The target is a 4-fold beta flower domain-containing protein from Vibrio, possibly a single domain of it, with this sequence: MKSVWTWSGKSLGYIDGEDLWTNKGKHIGKFYEGEIYCSKGTYIGEIMDGERLIYCQEKKHLKSAPFRPYKDQATIKACNDFAGYAMYTGYQGFPDVAQN

The starting binder is a nanobody of 124 residues: EVQLVESGGGLVQPGGSLRLSCAASGFTFKIFRMSWVRQAPGKGLEWIGRIRYDGKTKYNPSLESLVTISRDNSKNTLYLQMNSLRAEDTATYYCARVGIVSRGPPGISELDVWGQGTTVTVSS

Predicted structure:
Amino acid sequence: MKSVWTWSGKSLGYIDGEDLWTNKGKHIGKFYEGEIYCSKGTYIGEIMDGERLIYCQEKKHLKSAPFRPYKDQATIKACNDFAGYAMYTGYQGFPDVAQN
Amino acid sequence: EVQLVESGGGLVQPGGSLRLSCAASGFTFKIFRMSWVRQAPGKGLEWIGRIRYDGKTKYNPSLESLVTISRDNSKNTLYLQMNSLRAEDTATYYCARVGIVSRGPPGISELDVWGQGTTVTVSS
């Protein structure tokens, strides 16, 4: 189980196999070669620098096969936050898919 | 408009080599996976391989020793190097962009934009 942070350095959740989970135990995405797709098969971001999540604006139209989210897991303690990274042109912060 | 234009096809002798090019325009080439596919006369489509943004490749196991896919992101160009060509490599070769990723084996169902193809004829 590998912890991940947003580009701004906020603790978000963890990777378990190919699955992205929030600290609240919500299954929000699946990885395909560093890119993350939500259950409806829409690109929602990607891992960069090994542990940080970011969103590439030009990839907004990429698709995967849809999937059924796994059942919620137990809430885990958030990791300590990191400092944020400077943003790249054409990128933005990882979307807040937990609020949808 | 998204476009892929292949070039470099032609007649080549058995045992020869050929490099095909694919010029991409109308999209940010460097962030997309790209693929090559071929179709021999009277046959179905045969997937050759795919290249990631970072240059990592995956090939059809039956063709892996014969082909090399590369890309030059600064020139928006995809390449296919073919060596030791045989008559059965006579085909139309297509450049394609990967638009849908899947967990299954890589193939042609994930390709959303295709070029017009370039024809390679291997004949003595």

Residues are numbered sequentially along each chain, without an antibody numbering scheme. On the target, the site includes the strand residues Phe31, Tyr32, Glu35 and Tyr37, which together with the loop residues Glu18 and Glu33 offer aromatic rings and negative charges. Loops also supply Cys56, Glu58, Lys59, Tyr91 and the continuous stretch His61, Leu62, Lys63, Ser64 and Ala65.

Every structure and binding outcome here is a prediction from a modeled interface, not a measurement. Each step tests a substitution on the working design, the best one so far. At first this is the starting nanobody, which cannot be placed on the target with confidence.

Adding Ile31Asp to the binder should make binding weaker. The substitution puts a short, negatively charged side chain in place of a branched hydrocarbon in CDR1, the first of the three binding loops. Neither version has a reliable position on the target, so no contact can explain the loss. Ile31 stays.

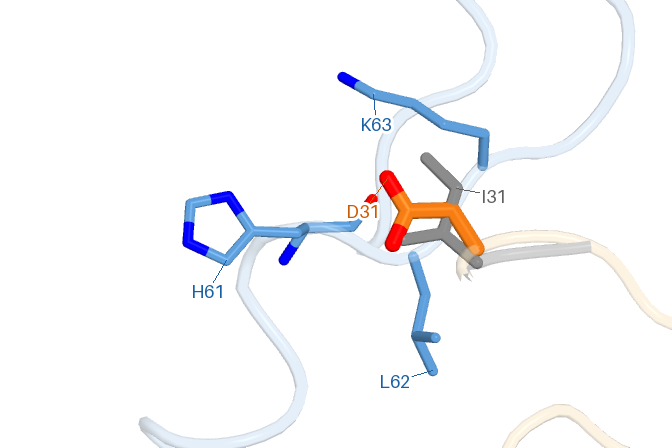
Ile31Asp near target His61, Leu62 and Lys63, with the old binder laid onto the new pose, the old side chain gray, the new one orange and the target's residues blue. Throughout, dashed lines are the polar contacts of just the one model drawn; the description keeps to bonds found in a majority of the models.

Against the working design, Ile31Asn likely loses on predicted binding. Asparagine is about the size of aspartate but neutral, which suggests that charge alone does not account for the previous result. The binder's placement is still too uncertain for a structural explanation, and the substitution is dropped.

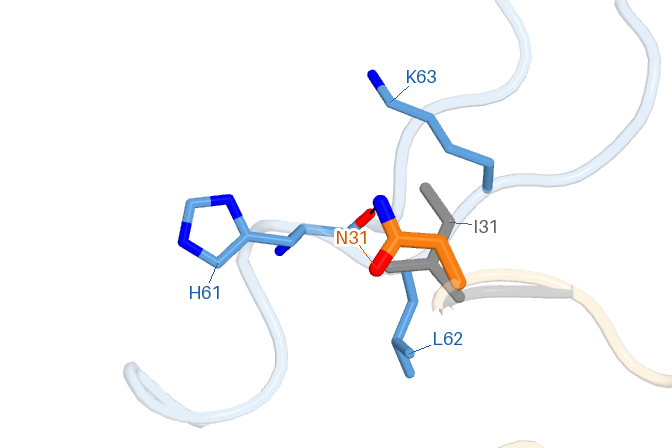
Ile31Asn near target His61, Leu62 and Lys63, with the old binder superimposed on the new pose.

The next step is Gly99Tyr, and the computed verdict is a large gain. The binder now takes up a well-defined position, in which Tyr99 of CDR3 rests against target Lys63 and the two residues share a backbone-to-backbone hydrogen bond. That bond needs no particular side chain, but tyrosine allows the backbone fewer conformations than glycine and may help this loop settle. Tyr99 enters the working design.

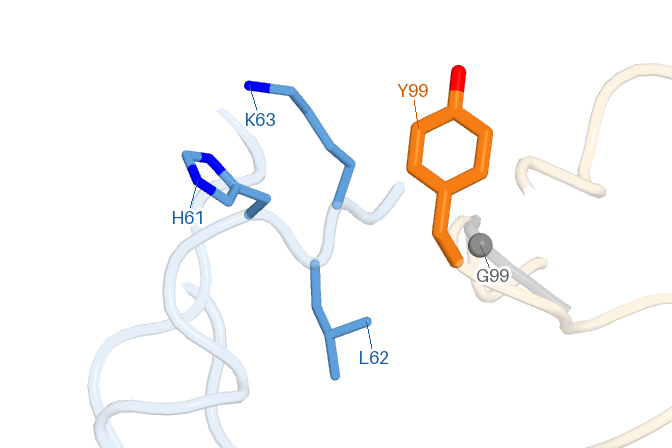
Gly99Tyr beside target His61, Leu62 and Lys63.

When Tyr99Trp is introduced, the complex is predicted to be much weaker. Tryptophan keeps both the packing and the backbone hydrogen bond with target Lys63, and binder Arg33 even gains a hydrogen bond to the backbone of target Glu33. The contacts therefore do not explain the loss, although the larger double ring may be harder to accommodate. Tyr99 is retained.

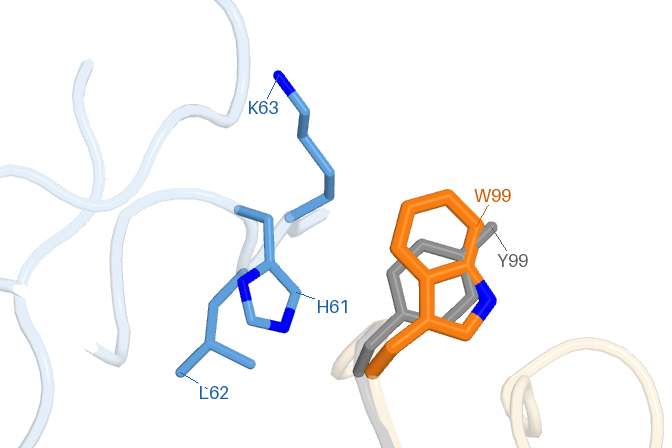
Tyr99Trp with target His61, Leu62 and Lys63.

After Ile100Tyr, modeled binding to the target appears improved. Isoleucine at this CDR3 position touches only target Lys63. Tyrosine lies along Lys63, Ser64 and Ala65 and forms a hydrogen bond to the Ala65 backbone. Small residues such as serine and alanine tend to leave the main chain accessible, which plausibly suits a flat ring with a polar tip. Tyr100 is carried forward.

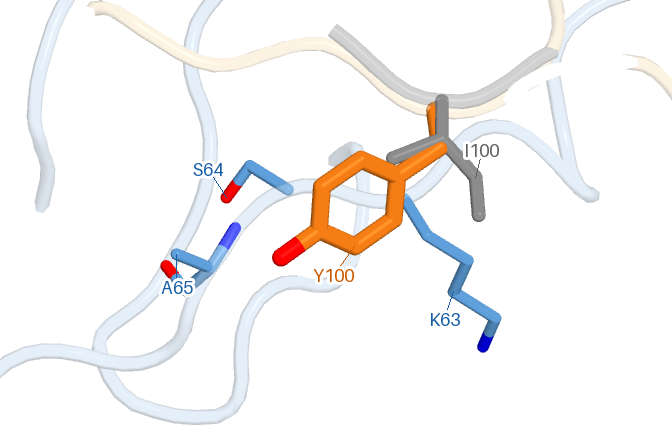
Ile100Tyr alongside target Lys63, Ser64 and Ala65.

Adding Ile31Leu should leave binding about the same. In the working design, binder Ile31 sits against target Lys59, while leucine reaches both Glu58 and Lys59. These target residues have hydrocarbon stems beneath their charged ends, and either isomer seems able to cover such a surface. The extra contact brings no clear benefit, so Ile31 remains.

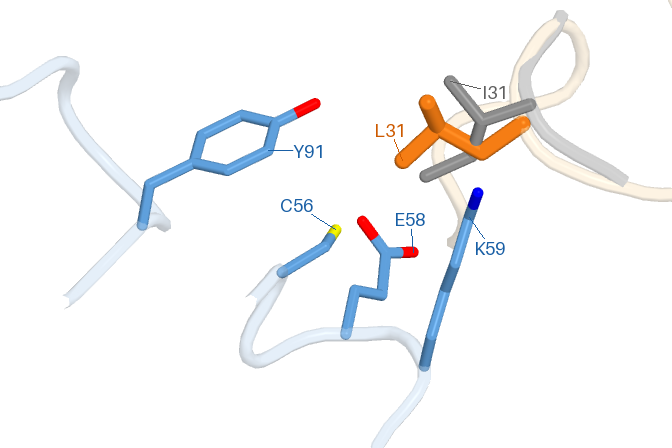
Ile31Leu among target Cys56, Glu58, Lys59 and Tyr91.

Compared with the working design, Ile31Gln likely loses heavily on predicted binding. Glutamine still lies against target Lys59 and adds a hydrogen bond to target Tyr91. An amide must shed water to enter an interface, however, and the new bond may not repay that cost. Since aspartate and asparagine also lose while leucine ties, the position appears to prefer a nonpolar side chain. Isoleucine is kept.

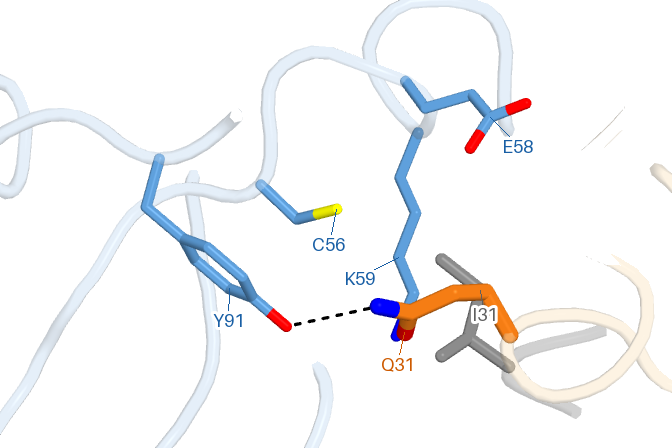
Ile31Gln among target Cys56, Glu58, Lys59 and Tyr91.

For Ser102Leu, the computed verdict is a large loss. Binder Ser102 makes no lasting contact with the target, yet with leucine in its place the binder can no longer be positioned reliably. A small polar residue may be needed here to preserve the shape of CDR3, which would let it matter without touching the target. Ser102 stays.

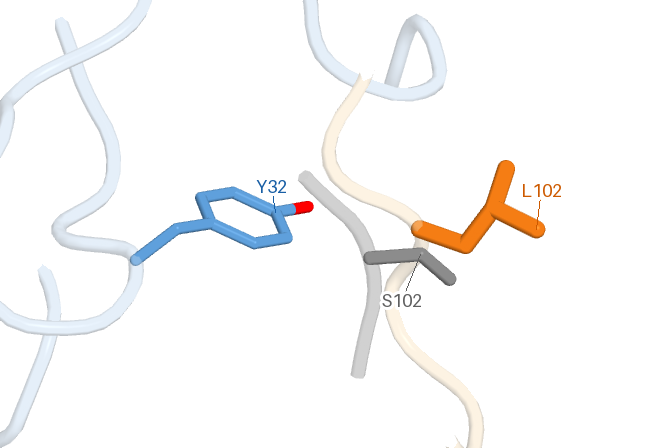
Ser102Leu shown with target Tyr32.

When Tyr100Asp is introduced, the complex is expected to be weaker. Aspartate keeps the contact with target Lys63 but gives up the packing along Ser64 and Ala65 and the hydrogen bond to the Ala65 backbone. Binder Ser102 now touches those two residues instead. Elsewhere, binder Arg50 loses its salt bridge to target Glu33, and binder Arg103 loses both its salt bridge to target Glu18 and its hydrogen bond to the backbone of target Phe31. Such widespread changes suggest that the short, charged side chain alters how the binder sits. Tyr100 is retained.

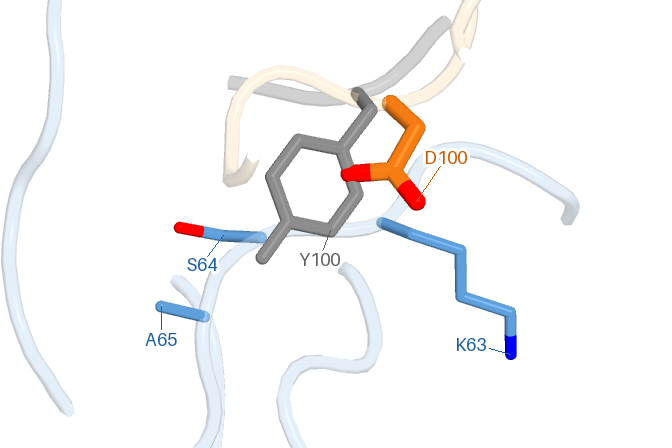
Tyr100Asp alongside target Lys63, Ser64 and Ala65.

After Arg103Asp, modeled binding appears essentially unchanged. Arg103, in the binder's CDR3, lies against target Glu18 and Tyr32, forms a salt bridge with Glu18 and donates a hydrogen bond to the Phe31 backbone. Aspartate only grazes Tyr32, but binder Val101 gains a backbone-to-backbone hydrogen bond with target Ala65. That bond may offset the losses, or the arginine may contribute less than its contacts imply. With no clear gain, the working design keeps Arg103.

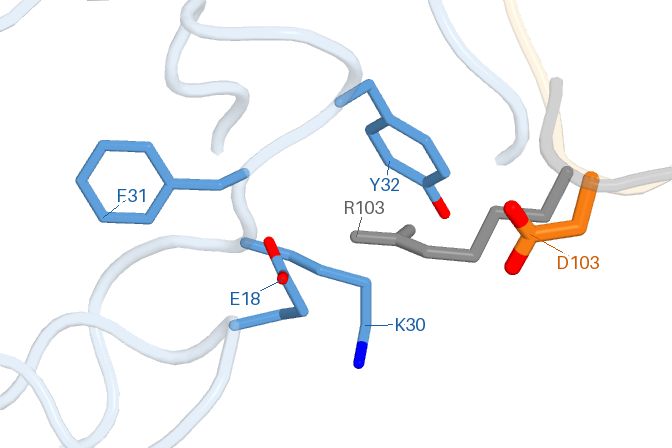
Arg103Asp with target Glu18, Lys30, Phe31 and Tyr32.

Adding Arg52Ile to the binder should make binding tighter. Both side chains at this CDR2 position press against target Glu33, and the arginine forms no salt bridge with it despite their opposite charges. The contacts alone do not explain the gain. One possibility is that isoleucine supplies similar packing without having to immobilize a long side chain or strip water from a charge. Ile52 joins the working design.

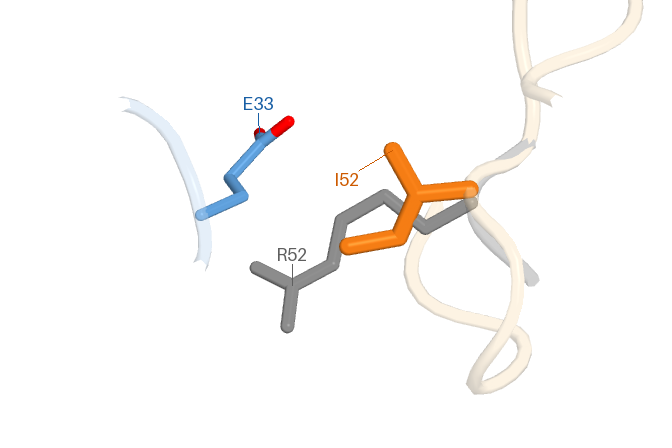
Arg52Ile next to target Glu33.

Against the working design, Phe32His is predicted to lose on binding by a wide margin. Binder Phe32, in CDR1, contacts target Glu58 and Leu62, whereas histidine keeps only Glu58. The smaller, more polar ring is a poorer partner for leucine, so the missing hydrophobic contact is a likely cause. Phe32 stays.

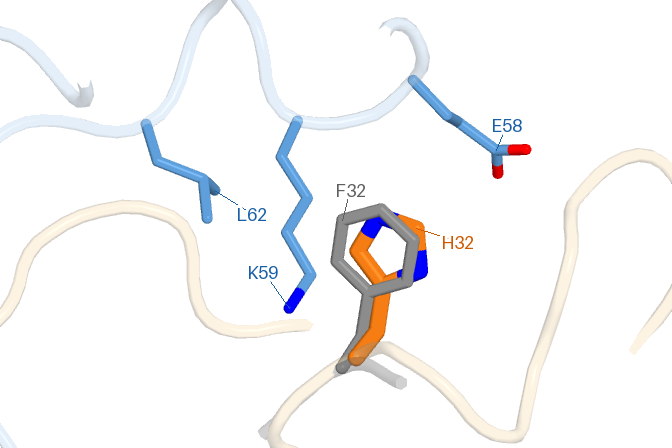
Phe32His with target Glu58, Lys59 and Leu62.

Tyr53Phe comes next, and the computed verdict is a gain. Tyrosine at this CDR2 position forms a hydrogen bond to the backbone of target Glu33. Phenylalanine, which lacks the hydroxyl, instead settles against target Glu33 and Glu35, while binder Arg50 loses its salt bridge to Glu33. The new ring packing appears to be worth more than the polar interactions given up. Phe53 is carried forward.

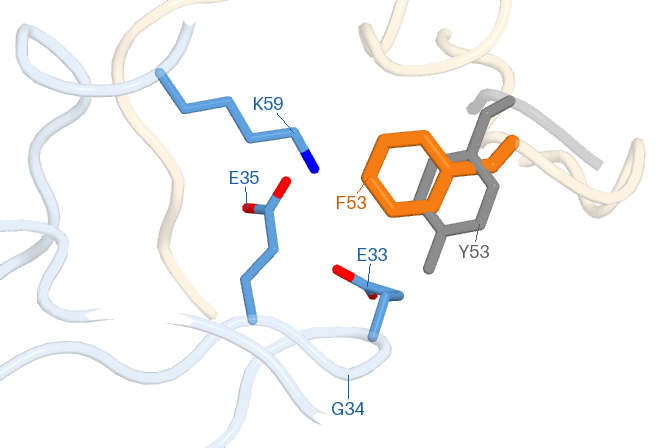
Tyr53Phe with target Glu33, Gly34, Glu35 and Lys59.

When Arg97Trp is introduced, the modeled complex is weaker. Neither residue, at the base of CDR3, holds a consistent contact with the target. The changes appear in CDR1, where binder Phe32 picks up target Lys59 and binder Ile31 loses a contact it has by now made with target Glu58. The bulky ring may disturb the neighboring loop indirectly. Arg97 is kept.

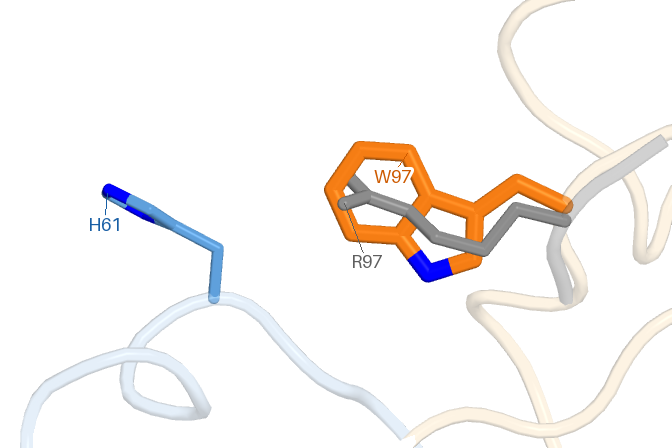
Arg97Trp shown with target His61.

After Tyr99Leu, predicted binding appears reduced. The backbone hydrogen bond with target Lys63 survives, but the side chain leaves Lys63 and leans on target His61 and Leu62. A branched side chain may fit this stretch less comfortably than the flat tyrosine ring. Tyr99 remains.

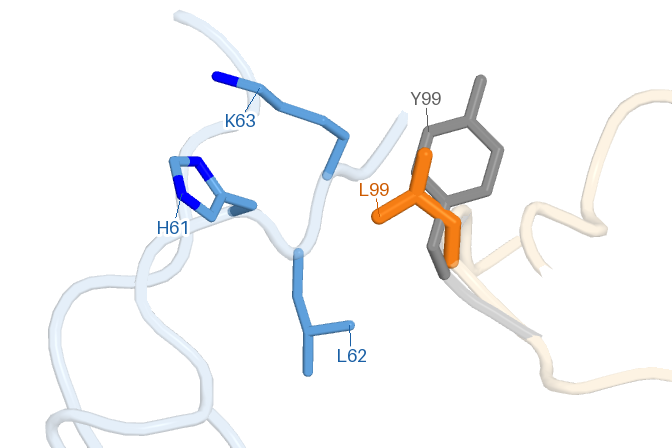
Tyr99Leu beside target His61, Leu62 and Lys63.

Adding Tyr99Gly should make little difference to binding. Glycine loses the packing against target Lys63 but preserves the backbone hydrogen bond. Lost packing therefore cannot by itself explain the leucine result, and leucine and tryptophan more likely bring penalties of their own. The tie also reverses a substitution that earlier gave a large predicted gain. Perhaps tyrosine helps establish a pose that the substitutions accepted since can now hold without it. The working design keeps Tyr99.

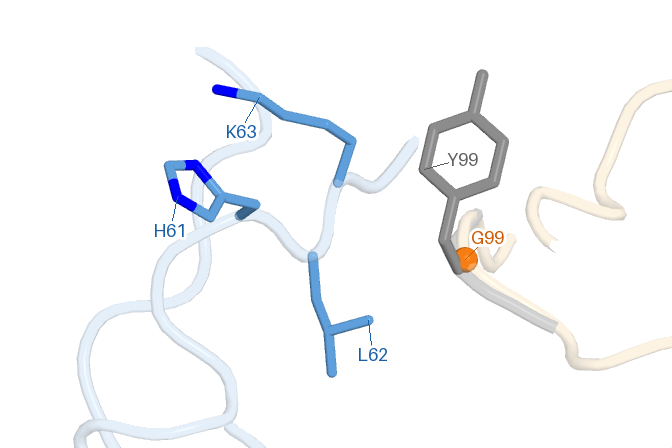
Tyr99Gly beside target His61, Leu62 and Lys63.

The best design overall carries Arg52Ile + Tyr53Phe + Gly99Tyr + Ile100Tyr. It has a confidently modeled interface and is predicted to bind far better than the starting nanobody. Its sequence is: EVQLVESGGGLVQPGGSLRLSCAASGFTFKIFRMSWVRQAPGKGLEWIGRIIFDGKTKYNPSLESLVTISRDNSKNTLYLQMNSLRAEDTATYYCARVYYVSRGPPGISELDVWGQGTTVTVSS

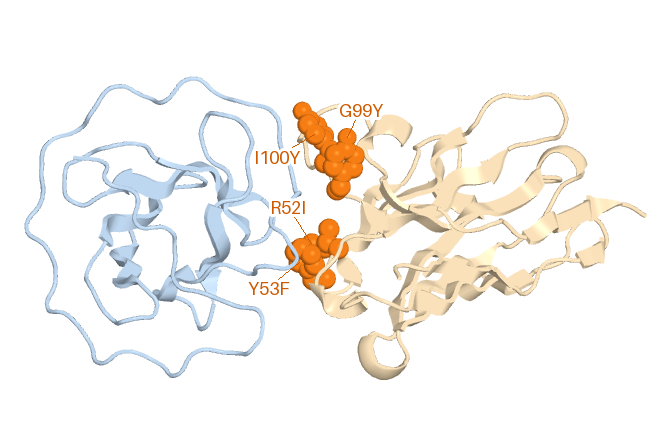
The whole final complex, with the target pale blue, the binder pale orange and the side chains that differ from the start shown as orange spheres.

Against this target, the predictions favor a CDR3 that runs along the backbone from Lys63 to Ala65. Binder residues 99 and 101 both form main-chain hydrogen bonds with target Lys63, and Val101 also nestles against target Tyr32, Tyr37 and Ser64. Position 100 does best with tyrosine, which covers the whole stretch. Position 99 accepts tyrosine, or glycine once the other substitutions are present, but disfavors leucine and tryptophan. Position 103 tolerates a charge reversal despite its salt bridge.

In CDR1 and CDR2, the predictions favor nonpolar packing at the positions tested, even beside charged target residues. That means isoleucine or leucine at 31 against target Lys59, phenylalanine at 32 against Glu58 and Leu62, isoleucine at 52 against Glu33, and phenylalanine at 53 against Glu33 and Glu35. Binder Arg33 supplies salt bridges to target Glu33 and Glu35, and binder Thr28 forms hydrogen bonds to target Glu58, though no step tests either. The changes to avoid in the binder are polar side chains at 31 and 32, aspartate at 100, and bulky hydrophobic replacements at 97 and 102, two positions that seem to support the interface indirectly.